# Design review: a minibinder for a Labedella DUF4180 domain-containing protein

The target, a DUF4180 domain-containing protein from Labedella: MESITYGENTVLLVDELGGALSTPDDATTLLEAAFSEHATVVAVPVGRFDPLFFDLSTGFAGEFLQKFVTYRIAIAIVGDISETIAGSAALSAFVVESNRGAHVWFVPDVSAIESLVGRLDPR

The starting design, an 86-residue minibinder: MKVKAKFVIRDGKRVLKKLELSEEDRKRLRALIKAALEDGIDPEKHIHLFGFAIFRVATGDEEEIELRNEIIREVIEEVREELRRQ

Predicted starting complex, target first:
């Protein structure tokens, strides 16, 4: 995994290729890597998630994402989700509201993260 | 307009005592809950998503999360009652 630094914020870049993130406990592996790299943000390519992540009826996304929020590490989900959210009123509404905050971001590409790190609390 | 939070000092540490939702944020939360119901999803399955989408505090500490979730459950019941009357 590579990283990018914006001032005091380090963004851990999860590789686009790899095993599917399919359980909330997979968040623990990413968080361990983030702590090792002293990251404040983890950027995850959208394709790394098992498709059930976006099926909100499973509860998977909430449990997975809450682990990042608990440890005060932001997570950015990177890629085009336009077709995914078009089929879900719940997911569409969540994406809009989540992007207003400082915990979970849905962005088209990694470069969008630079403008968002200013929302993070100083460590 | 914003989440209202009161803290007390216990053992030299801030502890969240009270949490209230502004009218604007309560409206947003209702909209999120209605969207889940529109999709046929039990809003309880979304409780964490509602939490960190709407609340800027009470997001990491287990006690804070439970205070947050109790408010969300109250709003879920309000929305369900509203829809039953329609």
């Amino acid at each position: 995994m590579e990283s990018i630094t914006y001032g005091e914020n380090t963004v851990l870049l999860v590789d686009e290729l790899g095993g599917a993130l399919s359980t909330p406990d997979d968040a623990t592996t990413l968080l361990e890597a983030a702590f090792s790299e002293h990251a404040t943000v983890v950027a995850v390519p959208v394709g790394r998630f098992d498709p059930l992540f976006f099926d909100l009826s499973t509860g998977f996304a909430g449990e997975f994402l809450q682990k990042f929020v608990t440890y005060r590490i932001a997570i950015a989900i990177v890629g085009d989700i336009s077709e995914t959210i078009a089929g879900s009123a719940a997911l569409s509404a969540f994406v809009v509201e989540s992007n207003r905050g400082a915990h979970v971001w849905f962005v088209p590409d990694v470069s969008a993260i630079e403008s968002l790190v200013g929302r993070l609390d100083p460590r | 307009m914003k989440v209202k939070a009161k803290f007390v000092i216990r053992d030299g540490k801030r502890v969240l005592k009270k949490l209230e939702l502004s009218e604007e944020d309560r409206k947003r939360l209702r909209a999120l809950i209605k969207a889940a119901l529109e999709d046929g999803i039990d809003p309880e399955k979304h409780i964490h998503l509602f939490g960190f989408a709407i609340f800027r505090v009470a997001t990491g500490d287990e006690e804070e999360i439970e205070l947050r979730n109790e408010i969300i459950r109250e709003v879920i019941e309000e929305v369900r009652e509203e829809l039953r009357r329609q």

The site is mostly helical, with hydrophobic target residues Leu56, Leu65, Val69 and Phe94 alongside polar Gln66 and Glu97. The binder's first helix lies along the target from Ser88 to Glu97, its second covers the hydrophobic residues, and its third reaches target Gln66. Below, residues belong to the binder unless assigned to the target.

Nothing is measured in a lab: structures and outcomes alike are computed predictions.

## 1. Ala58Glu

The Ala58Glu variant is predicted to bind less favorably than the starting design. Loop residue Ala58 has no consistent target contact, and glutamate only grazes target Arg72. Although a few contacts form elsewhere, neighboring Thr59 loses its backbone hydrogen bond to target Gln66, which may outweigh them.

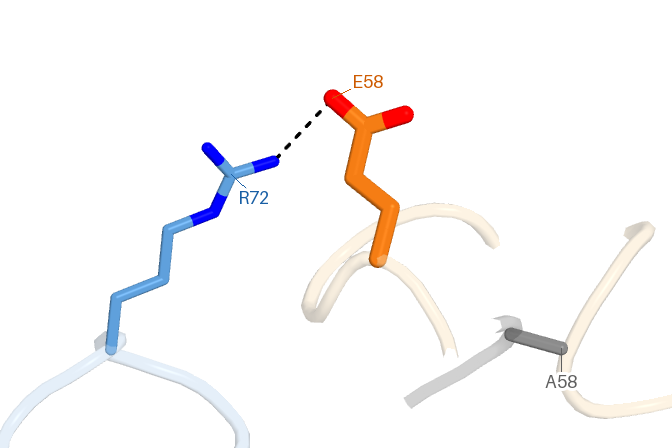
Ala58Glu near target Arg72, with the old binder laid onto the new pose; the old side chain is gray, the new one orange and the target's residues blue. In every panel, a dashed line is a polar contact in that particular model; the text follows the consensus of the predictions, so the two can differ.

## 2. Ala53Leu

With Ala53Leu, predicted binding drops. Ala53, in the second helix, sits against target Phe94 and Glu97. Leucine keeps both and adds target Ser98, but His46 and Leu49 lose target Leu56. The extra bulk probably disturbs how the helix is seated.

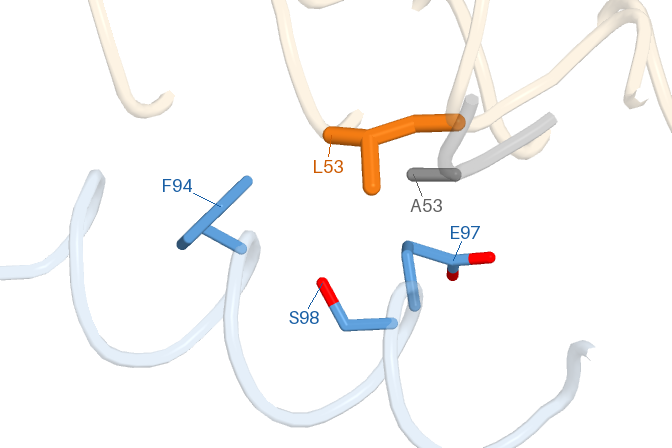
Ala53Leu beside target Phe94, Glu97 and Ser98.

## 3. Leu49Ile + Phe52Trp

Relative to the starting design, Leu49Ile + Phe52Trp makes the modelled interaction weaker. Both second-helix positions face the hydrophobic patch. Position 49 loses target Ala61 and Gly62, while position 52 loses target Gln66 and His103. Both remain hydrophobic, suggesting a problem of shape, though either could be responsible.

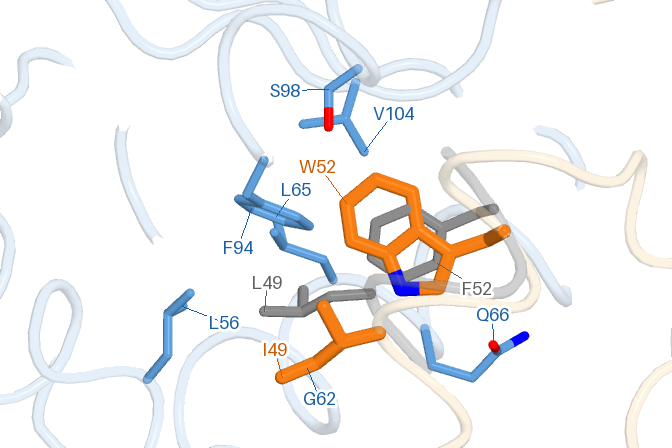
Leu49Ile + Phe52Trp among target Leu56, Gly62, Leu65, Gln66 and Phe94.

## 4. Leu49Met

Introduced into this binder, Leu49Met is predicted to be about neutral for binding. Methionine touches the same target residues as leucine: Leu56, Ala61, Gly62 and Phe94. A flexible hydrophobic chain of similar size appears to do the same job, and the starting design stays.

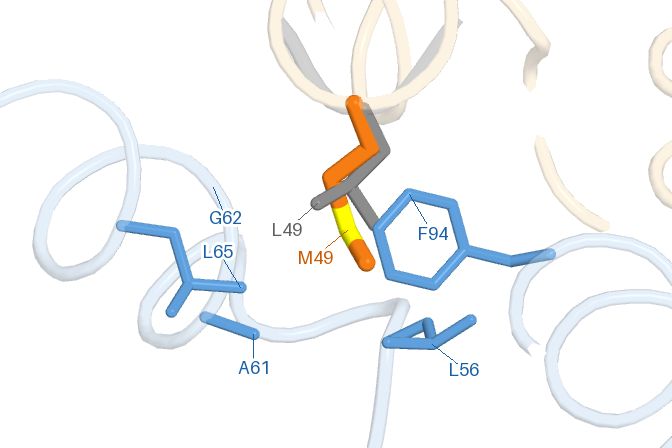
Leu49Met with target Leu56, Ala61, Gly62 and Phe94.

## 5. Phe52Tyr

The Phe52Tyr variant is expected to bind less favorably than the starting design. Phe52 contacts target Leu65, Gln66, Val69, Phe94, His103 and Val104, of which tyrosine keeps only Val69. Burying a hydroxyl without a hydrogen-bond partner is costly, which may explain the poor fit on this largely nonpolar surface.

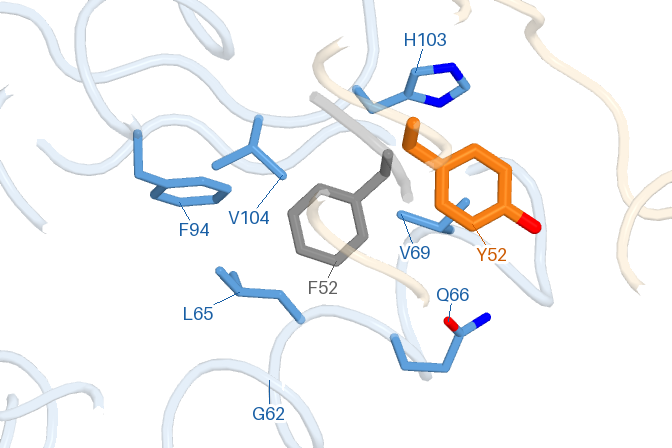
Phe52Tyr with target Leu65, Gln66, Val69, Phe94, His103 and Val104.

## 6. His48Asp + Leu49Pro

With His48Asp + Leu49Pro, binding rises, per the model. Asp48 keeps target Gln66 but loses Gly62, and Pro49 keeps target Gly62 and Phe94 but loses Leu56 and Ala61. Meanwhile His46 gains a hydrogen bond to the backbone of target Ser57, and Leu32 reaches target Phe94.

Aspartate and proline both suit the beginning of a helix, so they may settle the second helix into a better position. Their contributions cannot be separated, and both are carried forward.

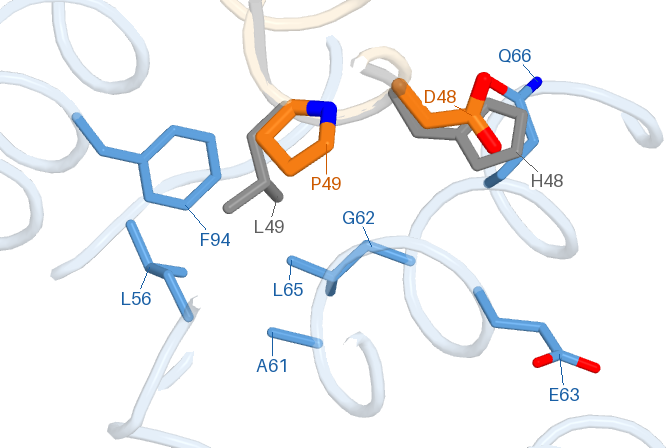
His48Asp + Leu49Pro near target Leu56, Gly62, Gln66 and Phe94.

## 7. Asp39Trp + Phe52Tyr

Relative to the best design so far, Asp39Trp + Phe52Tyr makes the predicted interaction far weaker. The binder cannot be placed reliably, so its new contacts are unknown. Tryptophan removes the first-helix carboxylate that hydrogen-bonds to target Ser88 and the backbone of target Ala89 and Ala90. That loss may compound the cost of tyrosine, already unfavorable alone.

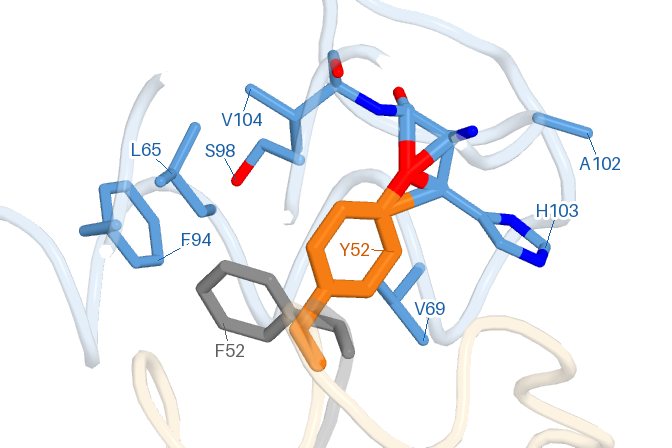
The Phe52Tyr substitution of this pair, with target Leu65, Val69, Phe94 and Val104.

## 8. Arg28Gln + Glu38Pro

Introduced together, Arg28Gln + Glu38Pro is a large setback for predicted binding. In the first helix, Arg28 rests against target Glu97 and Arg100, while Glu38 only brushes target Ala89. The variant has no trustworthy pose to explain the result. Proline late in this helix could distort it beside Asp39, but a cost from glutamine cannot be excluded.

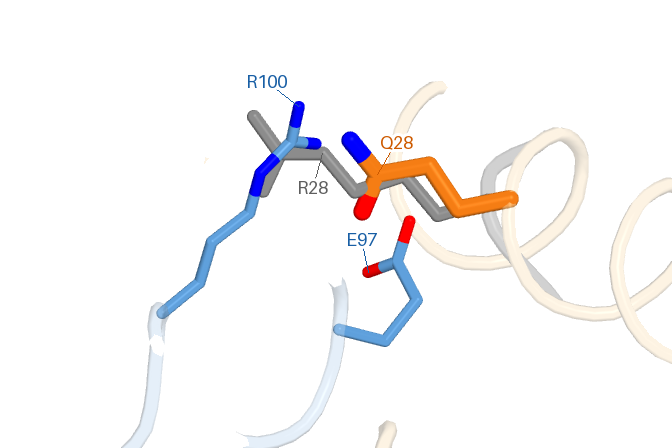
The Arg28Gln substitution of this pair, with target Glu97 and Arg100.

## 9. Arg28Phe + Ile41Thr

The Arg28Phe + Ile41Thr variant is predicted to bind far less favorably than the best design so far. Phenylalanine removes a positive charge near target Glu97, and threonine adds polarity to a loop position lightly touching target Leu56, Ser57 and Ala90. The pose is again too uncertain to show which matters.

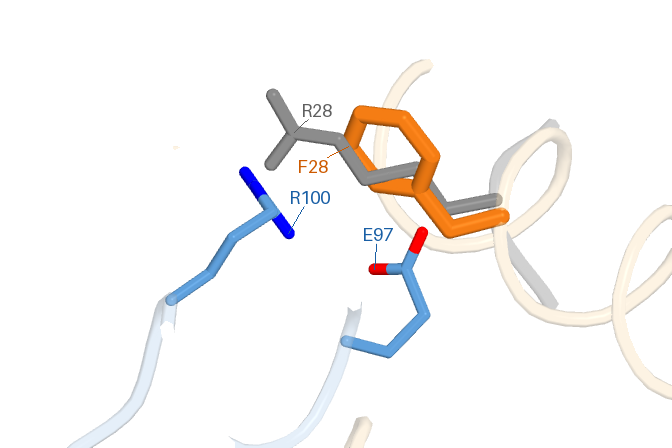
The Arg28Phe substitution of this pair, with target Glu97 and Arg100.

## 10. His46Val

With His46Val, modelled binding rises. This second-helix position trades its hydrogen bond to the backbone of target Ser57 for nonpolar contact with target Leu56. Elsewhere, Arg28 gains a salt bridge to target Glu97. A compact hydrophobic side chain seems to suit this edge of the patch, and Val46 is carried forward.

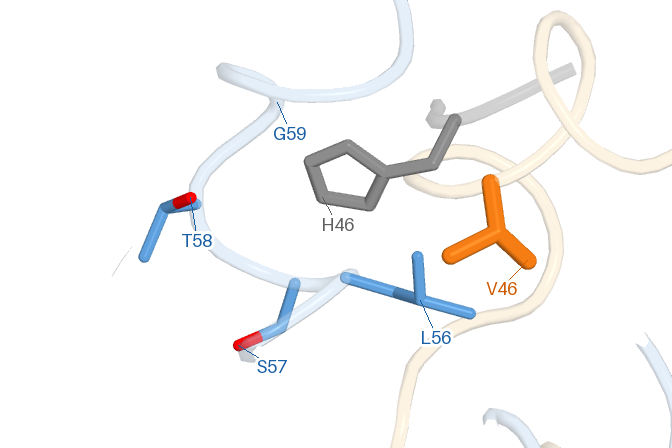
His46Val beside target Leu56 and Ser57.

## 11. Leu32His + Thr59Ile

Relative to the best design so far, Leu32His + Thr59Ile makes the computed interaction much weaker. In the first helix, histidine retains leucine's contacts with target Ala93 and Glu97. Loop position 59 goes from skimming target Val69 and Thr70 to a backbone hydrogen bond with target Gln66.

These contacts do not explain so large a loss. Partial burial of polar histidine may contribute, as may repulsion from Arg14 now approaching target Arg72.

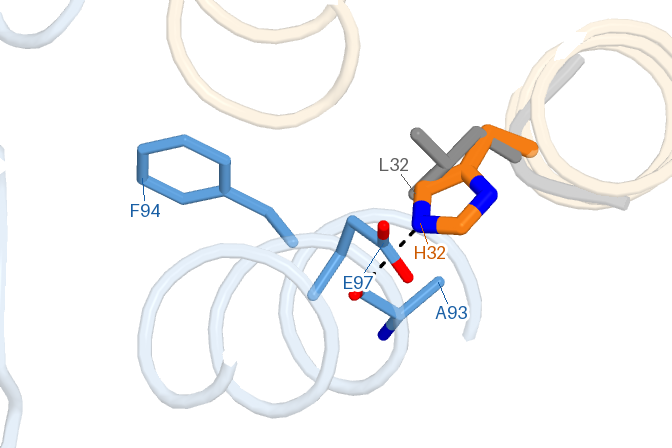
The Leu32His substitution of this pair, with target Ala93, Phe94 and Glu97.

## 12. Arg28Ile

Introduced alone, Arg28Ile is a roughly neutral change for predicted binding. Isoleucine still touches target Glu97, but gives up both the salt bridge and the like-charge approach to target Arg100. The lost attraction and relieved repulsion may cancel. Arg28 stays, though its charge appears dispensable here.

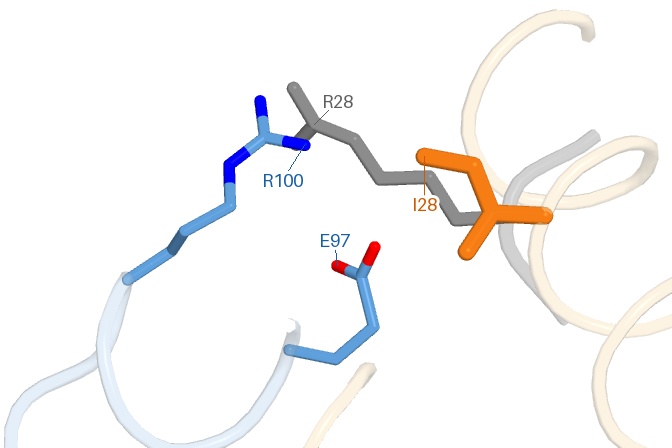
Arg28Ile beside target Glu97 and Arg100.

## 13. Asp39Asn

The Asp39Asn variant is computed to bind far less favorably than the best design so far. Despite its similar size, asparagine loses the hydrogen bonds to target Ser88 and the backbone of target Ala89 and Ala90, leaving only faint contact.

Those alanines begin a target helix, where exposed backbone NH groups favor a negatively charged acceptor. Asp39 probably caps that helix in a way a neutral amide cannot match.

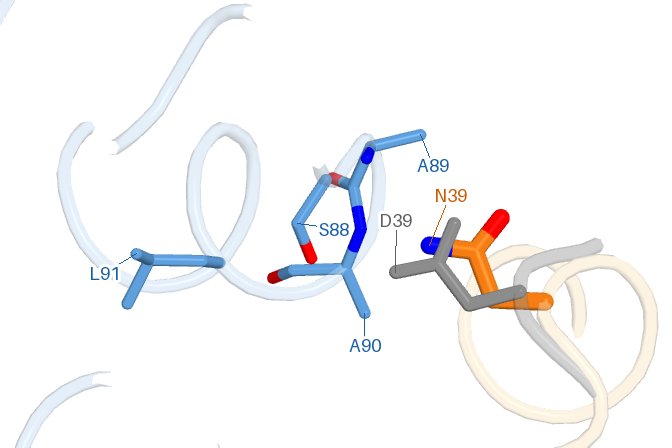
Asp39Asn beside target Ser88, Ala89, Ala90 and Leu91.

## 14. Arg56Asn

With Arg56Asn, binding holds about steady, per the model. This loop position exchanges a hydrogen bond to the backbone of target Arg119 for one to target His103. One polar contact seems to stand in for the other, and Arg56 is retained.

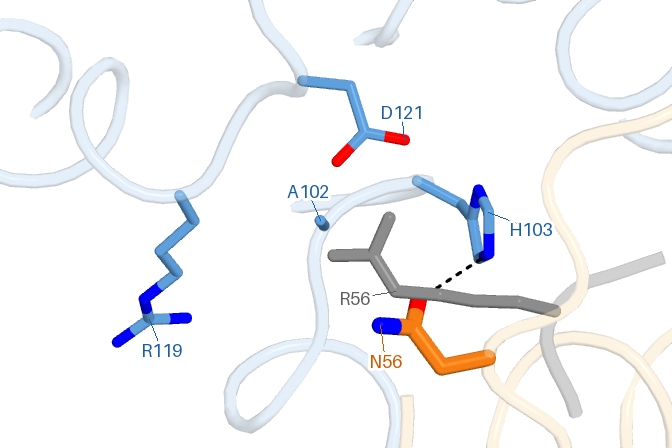
Arg56Asn with target Ala102, His103, Arg119 and Asp121.

## 15. Asp39Ile + Thr59Ile

Relative to the best design so far, Asp39Ile + Thr59Ile makes the predicted interaction far weaker. The Ile39 side chain cannot hydrogen-bond to the target's Ser88 to Ala90 stretch, and Ile59, like threonine, makes only glancing contacts. As with Asp39Asn, Ala35 and Glu38 lose target Ala89. Removing the carboxylate could account for the result, though Ile59 may contribute.

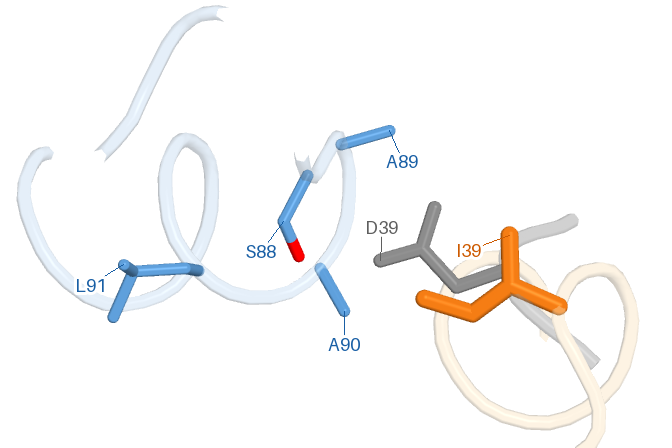
The Asp39Ile substitution of this pair, with target Ser88, Ala89 and Ala90.

## 16. Ala36Ile + Pro49Ala

Introduced into this binder, Ala36Ile + Pro49Ala is a major setback for modelled binding. First-helix position 36 scarcely reaches target Ala90 before or after. Position 49 keeps target Phe94 but loses target Gly62. These modest changes leave the size of the loss unexplained; added bulk at 36 and lost rigidity at 49 are both plausible causes.

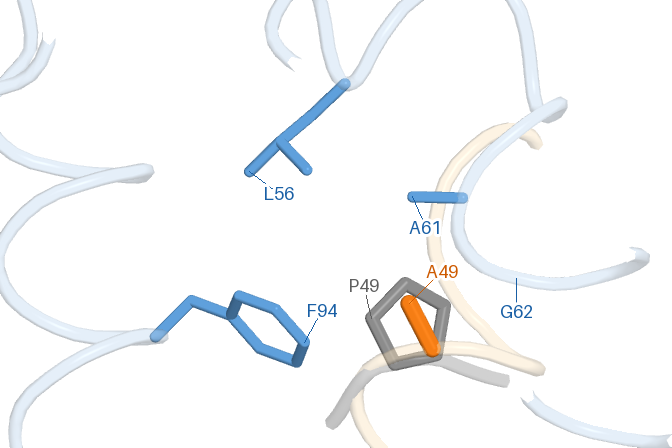
The Pro49Ala substitution of this pair, with target Leu56, Ala61, Gly62 and Phe94.

## 17. Phe52Ile + Ala58Glu

The Phe52Ile + Ala58Glu variant is predicted to bind more favorably than the best design so far. Ile52 loses target Gly62 but keeps target Leu65, Gln66 and Val69. Glu58 forms a salt bridge with target Arg72, despite nearby target Asp121, whereas alanine has no lasting contact.

Ala58Glu alone is unfavorable in the starting design, so context appears to matter: the smaller Ile52, or the substitutions adopted since, may let the bridge form. Neither substitution is isolated here, and both are carried forward.

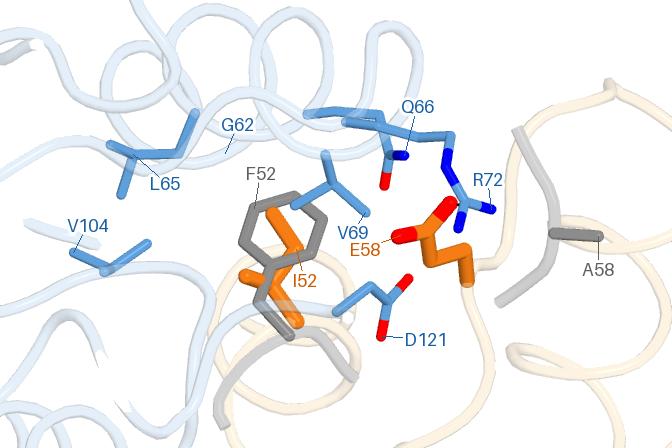
Phe52Ile + Ala58Glu with target Leu65, Gln66, Val69, Arg72 and Asp121.

## 18. Ile52Pro

With Ile52Pro, predicted binding drops sharply. Proline keeps target Val69 but loses target Leu65 and Gln66, and Ile65 in the third helix also loses target Gln66. Position 52 lies further into the second helix than Pro49, so proline here probably disrupts the backbone as well as covering less surface.

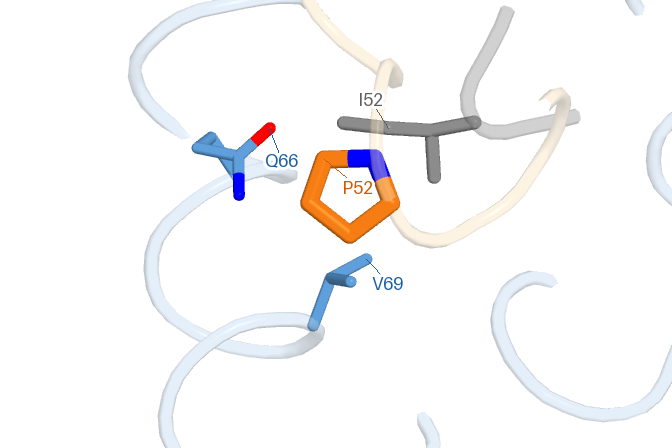
Ile52Pro near target Gln66 and Val69, with the old binder laid onto the new pose.

## The resulting design

The overall best is variant 17, carrying His46Val + His48Asp + Leu49Pro + Phe52Ile + Ala58Glu. It is predicted to bind far better than the starting design, with a confidently modelled interface.

Its sequence: MKVKAKFVIRDGKRVLKKLELSEEDRKRLRALIKAALEDGIDPEKVIDPFGIAIFRVETGDEEEIELRNEIIREVIEEVREELRRQ

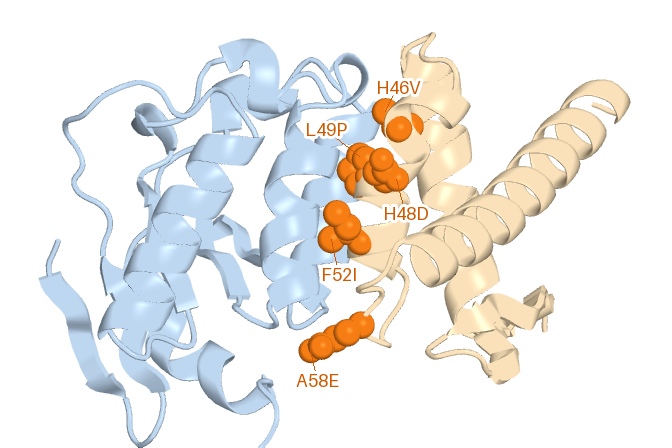
The whole final complex, with the target pale blue, the binder pale orange and side chains that differ from the start as orange spheres.

## What this target wants from a binder

The predictions most clearly favor aspartate at binder position 39, hydrogen-bonded to target Ser88 and the adjoining helix backbone. Along the same binder helix, they support keeping Leu32 against target Ala93 and Glu97, although its replacement is tested only in a pair. Position 28 accepts arginine or isoleucine.

Over the target's Leu56, Leu65, Val69 and Phe94, they favor compact nonpolar side chains: Val46, Pro49 (adopted with Asp48), Ile52 and a small Ala53. At the rim, Glu58 pairs with target Arg72 in the design that also carries Ile52, while Thr59, Ile65 and Arg68 engage target Gln66. Binder position 56 accepts arginine or asparagine.

The predictions argue against replacing Asp39, even with asparagine, against leucine at 53, and against tyrosine or proline at 52. Tryptophan at 52, proline at 38 and isoleucine at 59 also warrant caution, though the evidence against them comes only from paired substitutions.